# Nanobody edits against a Chloroflexota UspA domain-containing protein

Target, a UspA domain-containing protein from Chloroflexota: MSERILIPLDGSRSSEAAIYQVMNLLCDIKPTETTEIVLLEVIKPLVKHIPVEGGVVDISGEEDELEMMKDNACQYLKETTGKLKLMGVGVSCEVIVSQNGESTADTIIRAEKELNGNLVVMSLPEKHGLKHWTAHHMAETVLDKGSVPVIMVSAHN

Starting nanobody, numbered sequentially along the chain: QVQLQESGGGLVQAGGSLRLSCAASEHILSSYANGWFRQAPGKEREFVAAIMWEGSSTYYADSVKGRFTISRDNAKRTQYLQMSSLKPEDTAVYYCAANVERRSRGYPSDEEYWGQGTQVTVSS

A model of the two together, with the target as the first chain:
């Protein structure tokens, strides 16, 4: 019996709060040898905004820049995994690049299938800022359009 | 540094209408969400409305739903809050906010920017 828990991270303290909530849950349940946590970061390809009359024109960045973004994200995720490895659970990190027209939520939904995820855990920052509602919207979209349960946790824990 | 500038506040009678505007500096090229908050004297700042660029989804506080409408004009880098059927309870300083996506390498994060606020006063 295998469980794979996806935790999307964006480098903020609020997104990392999901790690603590998963750690608390696993302490209570005593995970099986087949429980795995996947720390996930979504990378959107660089878009260069070229000023023109009446607005801006978007063009794709170079492939070398995309590979550098993926390497940096992977390093961030590896540095973040240390806390989870101390609990004796399997931990991996995955960097997923958004495709043309994909939102971050759509990319997480695609990752559910590609990574064989069983659960997504996402954090919500405090309600006094706009980031709460952007995170809420993203989590609702992942739940509504995705195929796995979504747990939303408070960032202040 | 990103700067947001509110305008359109003022004194209005109950039942009246007002449109707030929020203009962003040229440096906000990739904001993915915009919103309005308000703070009445002696109270904490509270959420009023938000709009997500992706999908053009909108969110409203229960207290304003059906009376307020958030919208935007991407070409002018301006968002609007249309307020109608105003009540004395809507009296507050209104702040606009923007979330700007940062594409830092390996450390992505969001920046949240705030305006200085505009006073809305609704008399009975």
């Amino acid at each position: 019996m295998s469980e794979r828990i996806l935790i999307p991270l964006d480098g903020s303290r609020s997104s990392e709060a999901a790690i603590y909530q998963v750690m608390n849950l696993l302490c209570d349940i005593k995970p099986t040898e087949t429980t795995e946590i996947v720390l996930l970061e979504v990378i959107k390809p660089l878009v260069k905004h070229i000023p023109v009359e009446g607005g801006v024109v978007d063009i794709s960045g170079e492939e070398d820049e995309l590979e550098m973004m993926k390497d940096n994200a992977c390093q961030y995720l590896k540095e973040t995994t240390g806390k989870l490895k101390l609990m004796g659970v399997g931990v991996s990190c995955e960097v997923i690049v958004s495709q043309n027209g994909e939102s971050t939520a759509d990319t997480i939904i695609r990752a559910e299938k590609e990574l064989n995820g069983n659960l997504v855990v996402m954090s919500l920052p405090e309600k006094h800022g706009l980031k709460h509602w952007t995170a809420h919207h993203m989590a609702e979209t992942v739940l509504d359009k995705g195929s796995v349960p979504v747990i939303m946790v408070s960032a202040h824990n | 540094q990103v700067q947001l500038q509110e305008s359109g506040g003022g004194l209005v009678q109950a039942g009246g209408s007002l449109r707030l505007s929020c203009a962003a500096s040229e440096h906000i090229l990739s904001s993915y969400a915009n919103g309005w908050f308000r703070q009445a004297p002696g109270k904490e700042r509270e959420f009023v409305a938000a709009i997500m660029w992706e999908g053009s989804s909108t969110y409203y506080a229960d207290s304003v739903k059906g009376r307020f409408t958030i919208s935007r004009d991407n070409a002018k880098r301006t968002q609007y809050l249309q307020m109608s059927s105003l009540k004395p309870e809507d009296t507050a300083v209104y702040y606009c906010a923007a979330n700007v996506e940062r594409r830092s390498r390996g450390y992505p994060s969001d920046e949240e920017y705030w305006g200085q606020g505009t006073q809305v006063t609704v008399s009975s």

All structures and effects of edits here are computed predictions, not measurements.

1. It seems that A33V/R103K/P108L, placed in the starting design, is inconsequential for predicted binding. In CDR1, A33 only grazes target L130 and T134, whereas the larger valine packs against L130 and W133. In CDR3, K103 trades the arginine's marginal contact with target K44 for packing on L46, and L108 loosens the proline's contact with target D10. Gains and losses may cancel, but the edits cannot be separated. The starting design remains the baseline.

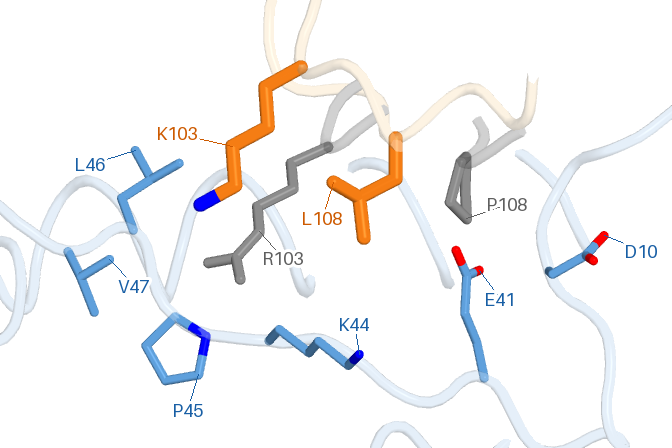
P108L and R103K near target D10, K44 and L46, with old side chains in gray, new ones in orange and target residues in blue. These views use one predicted model apiece and draw its polar contacts as dashes; a bond that most other predictions lack is treated as absent in the text.

2. Looking at R103V/G106L/D110Y, the computed binding verdict is neutral. Binder V103 lies against target L46, as the lysine did, and L106 makes only glancing contact despite its added bulk. Y110 removes a negative charge from beside target D10 and keeps the backbone hydrogen bond to target K131, but stops packing on that lysine. Any relief from repulsion may be offset by the lost packing. The edits are not kept.

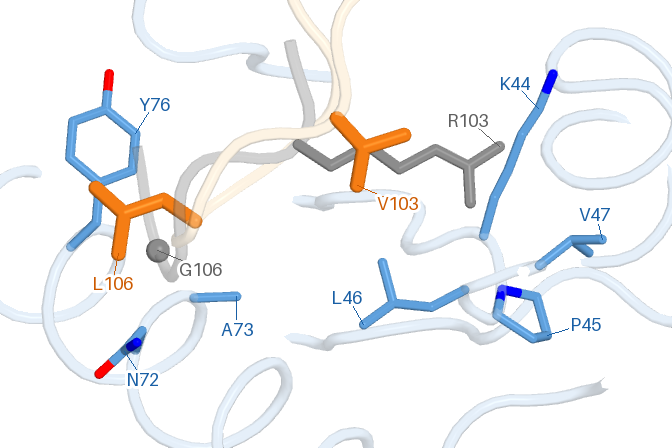
G106L and R103V with target K44, L46, N72 and A73.

3. The verdict on Y107H is unchanged predicted binding. The binder's CDR3 tyrosine rests on Y76 in a target helix, while the smaller histidine rests on E41 in a target strand. One ring contact appears to be worth about as much as the other, and the baseline keeps Y107.

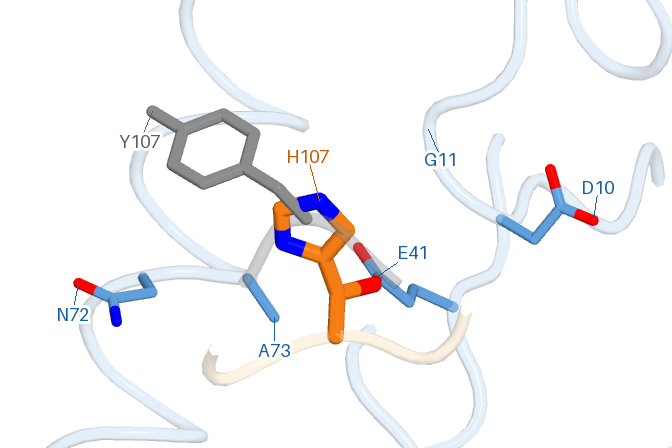
Y107H near target E41, N72 and A73, with the old binder laid onto the new pose.

4. The binder is changed by E112L, with no net effect on modelled binding. Binder E112 packs along target G129, L130 and K131 and hydrogen bonds to the backbone of L130 and K131. Leucine cannot make those bonds but still covers L130 and K131. Elsewhere, binder Y32 gains a hydrogen bond to target T104 and packing on M138, while binder Y59 lets go of target H137. The new contacts may compensate for the lost ones. The baseline stands.

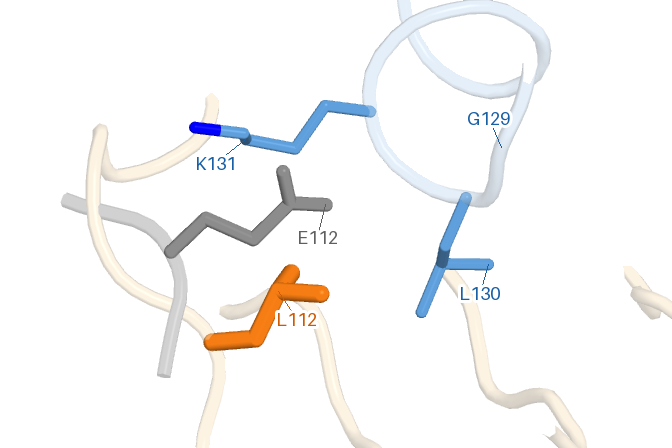
E112L with target G129, L130 and K131.

5. For the I28T/N99F/P108L mutant, we'd expect binding to be far weaker than the baseline's. In the baseline, binder N99 sits against target L130 and binder P108 against target D10, while I28 has no consistent contact. The mutant cannot be placed reliably on the target, so there are no new contacts to read. Since P108L is tolerated in mutant 1, crowding by phenylalanine beside L130 is a plausible cause, though not an isolated one. The edits are dropped.

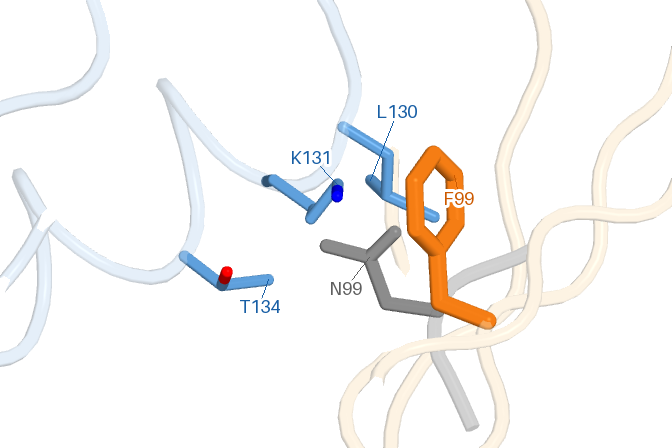
N99F with target L130, K131 and T134.

6. The Y107H/D110P/E112M edits greatly reduce predicted affinity for the target. The original CDR3 residues engage target Y76 and the stretch from G129 to K131, and no trustworthy bound arrangement emerges for their replacements. Y107H is neutral alone, and binder positions 110 and 112 accept tyrosine and leucine in earlier mutants. Proline may distort the loop where its backbone bonds to target K131, although the combination could also be responsible. The baseline is unchanged.

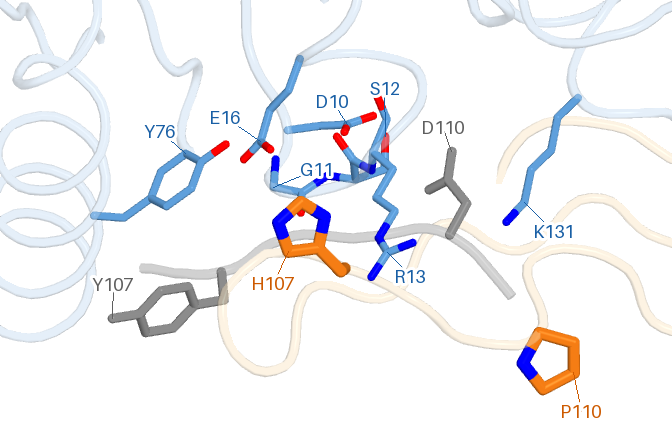
Y107H and D110P near target D10, Y76 and K131, with the mutant laid onto the earlier design's pose.

7. It seems that L29Y/Y32N/Y107R, placed in the baseline, is favorable to predicted binding. Binder Y29 reaches target H49 and V56, where leucine had no regular partner, while N32 gives up most of the tyrosine's contact with target T134. R107 keeps the packing on target Y76 and adds a salt bridge to E41. Binder D110 also exchanges its backbone hydrogen bond to target K131 for a salt bridge. Arginine plausibly suits a site with both a ring and an acid, but no single edit can take the credit. All three enter the new baseline.

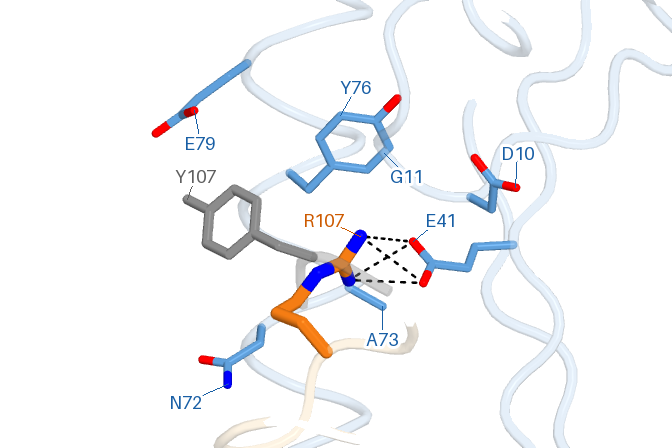
Y107R with target D10, E41, Y76 and E79.

8. Looking at Y29W/M52Q/R107M, the computed binding verdict is unfavorable. Binder W29 loses target H49 and V56, and the uncharged M107 holds neither target E41 nor Y76. In CDR2, M52 spans target W133, T134 and H137, whereas the more polar glutamine retains only T134. Binder Y59 also loses its hydrogen bonds to target H137 and E140. With contacts lost at every edited site, the cause may be shared. None of these edits is kept.

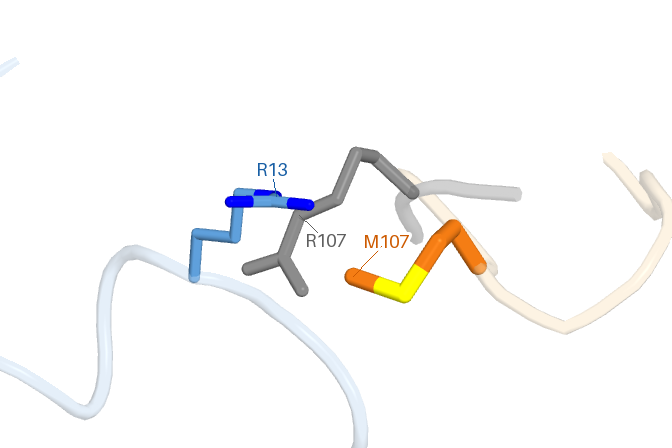
R107M with target R13, with the old binder laid onto the new pose.

9. The verdict on N99Y is reduced predicted binding. The binder's new tyrosine keeps the contact with target L130 and adds K131, but binder M52 comes off target W133 and binder Y59 loses its hydrogen bond to target E140. A large ring here may gain local contact at the expense of the fit of CDR2. That reading also fits mutant 5, which carries N99F. The baseline keeps N99.

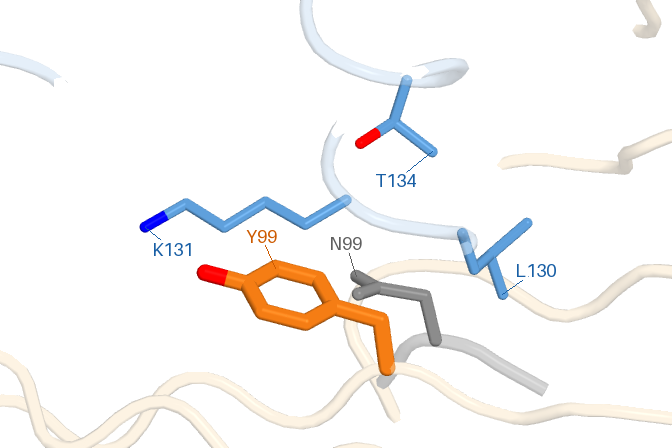
N99Y with target L130, K131 and T134.

10. The binder is changed by N34D/R105L/R107H, and what follows for modelled binding is impairment. Binder position 34 only brushes target L130 in either form. L105 lacks the backbone hydrogen bond that R105 makes to target N72, and H107 keeps neither the salt bridge to target E41 nor the packing on Y76. Histidine matches tyrosine in mutant 3 but may be a poor substitute for arginine, as it is shorter and mostly uncharged. The other edits could contribute, and all are discarded.

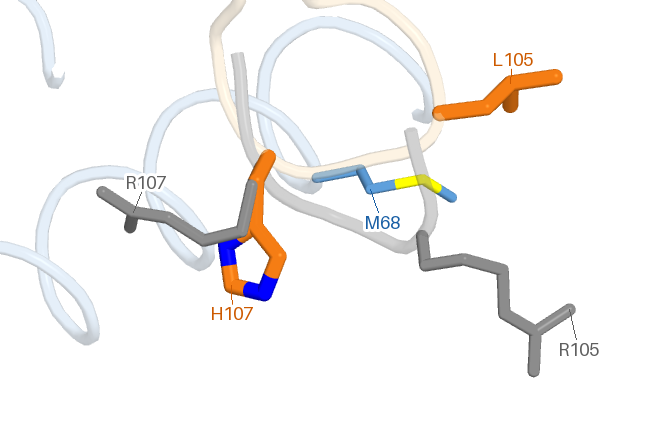
R107H and R105L with target M68, with the old binder laid onto the new pose.

11. For the A97L mutant, we'd expect binding to be on par with the baseline's. Both alanine and leucine at this CDR3 position pack against target L130, but with leucine present, binder framework residue F37 no longer does. The larger side chain seems to replace an existing contact without improving the fit. A97 stays.

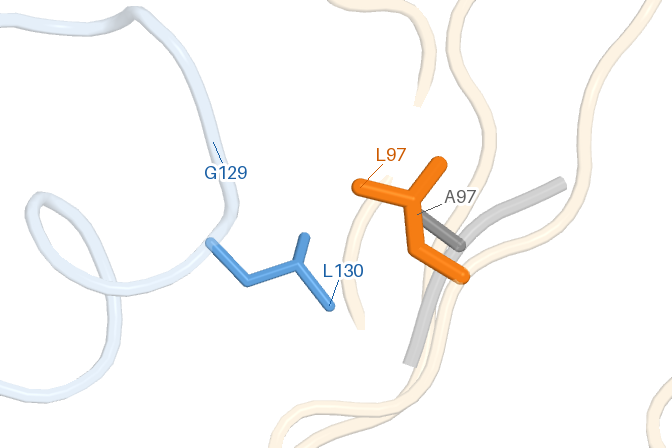
A97L with target G129 and L130.

12. The P108R edit enhances predicted affinity for the target. In this baseline, binder P108 only skims target D10 and E41. Arginine lies along the target loop of D10, G11 and S12, forming a salt bridge to D10 and a main-chain hydrogen bond with G11. These gains appear to outweigh the nearby positive charge of target K131. The binder also shifts: its E54 gains contact with target K44 and a hydrogen bond to the T104 backbone, while its M52 leaves target W133. This mutant becomes the baseline.

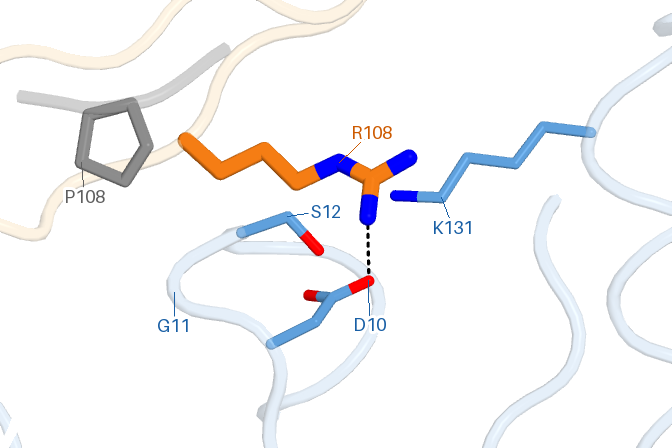
P108R with target D10, G11, S12 and K131, with the old binder laid onto the new pose.

13. It seems that N32I, placed in the baseline, is unfavorable to predicted binding. Neither side chain at this CDR1 position touches the target consistently, and the only contact change is a new hydrogen bond from binder W53 to target H49. The contacts do not explain the decline. N32 is retained.

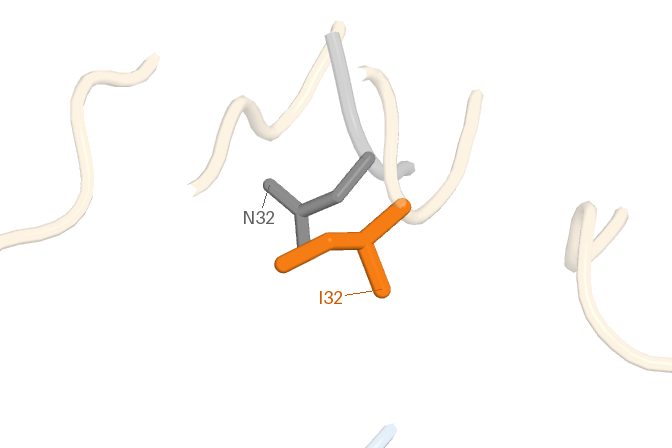
N32I, with no target residue close enough to be drawn.

14. Looking at Y29F/N32I/R107H, the computed binding verdict is strongly unfavorable. In the shifted baseline, binder R107 forms salt bridges with target E16 and E79 and rests on Y76. Histidine preserves only the Y76 contact. Binder Y29 no longer has a stable partner, F29 just grazes target H49, and position 32 stays out of contact. The drop exceeds that of N32I alone, which suggests that the lost salt bridges matter, though Y29F cannot be excluded. The baseline holds.

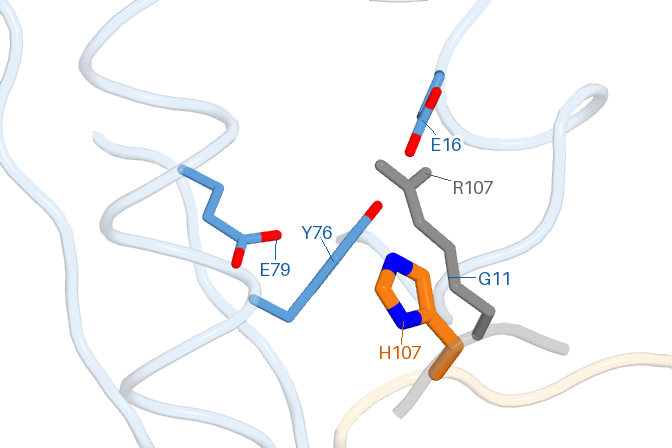
R107H with target G11, E16, Y76 and E79.

15. The verdict on A33G is unchanged predicted binding. Removing the binder's methyl group weakens the contact with target L130, and binder E54 stops packing on target T104. Binder R107 is also no longer close to the like charge of target K83, which may offset these losses. With valine tolerated in mutant 1, position 33 appears to accept a range of small side chains. The edit is not carried forward.

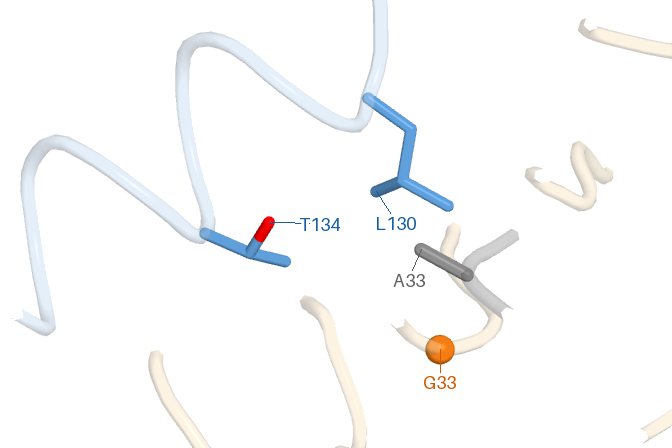
A33G with target L130 and T134.

The best design overall is mutant 12, which carries L29Y/Y32N/Y107R/P108R. It is predicted to bind better than the starting design, with moderate confidence in its modelled interface.

Final sequence: QVQLQESGGGLVQAGGSLRLSCAASEHIYSSNANGWFRQAPGKEREFVAAIMWEGSSTYYADSVKGRFTISRDNAKRTQYLQMSSLKPEDTAVYYCAANVERRSRGRRSDEEYWGQGTQVTVSS

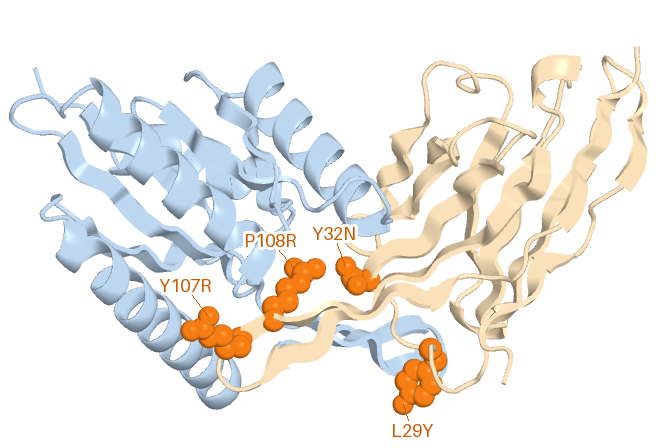
The whole final complex, with the target in pale blue, the binder in pale orange and the side chains that differ from the start as orange spheres.

Against this target, the predictions favor long, positively charged CDR3 side chains facing acidic residues. The clearest case is binder R108 at target D10, the only gain traced to a single edit. Binder R107 pairs with target E16 and E79 while resting on Y76, and every mutant that replaces it fares worse, though always alongside other edits. Binder R103 also bridges to target E41, but its replacement is tolerated in the starting design and untested in the final one.

The predictions also favor keeping hydrophobic cover on the target's helical residues L130 to H137, supplied by binder A33, F37, F47 and M52. Polar contacts surround this patch. Binder Y59 hydrogen bonds to target H136 and E140, binder E54 engages target K44 and T104, and binder D110 pairs with target K131. Binder E112 bonds to the target backbone at L130 and K131, although leucine does about as well in the starting design.

Extra bulk at binder position 33 or 97 brings no predicted benefit. The edits to avoid are aromatic rings at 99, isoleucine in place of N32, loss of the arginine at 107 and, less certainly, proline at 110.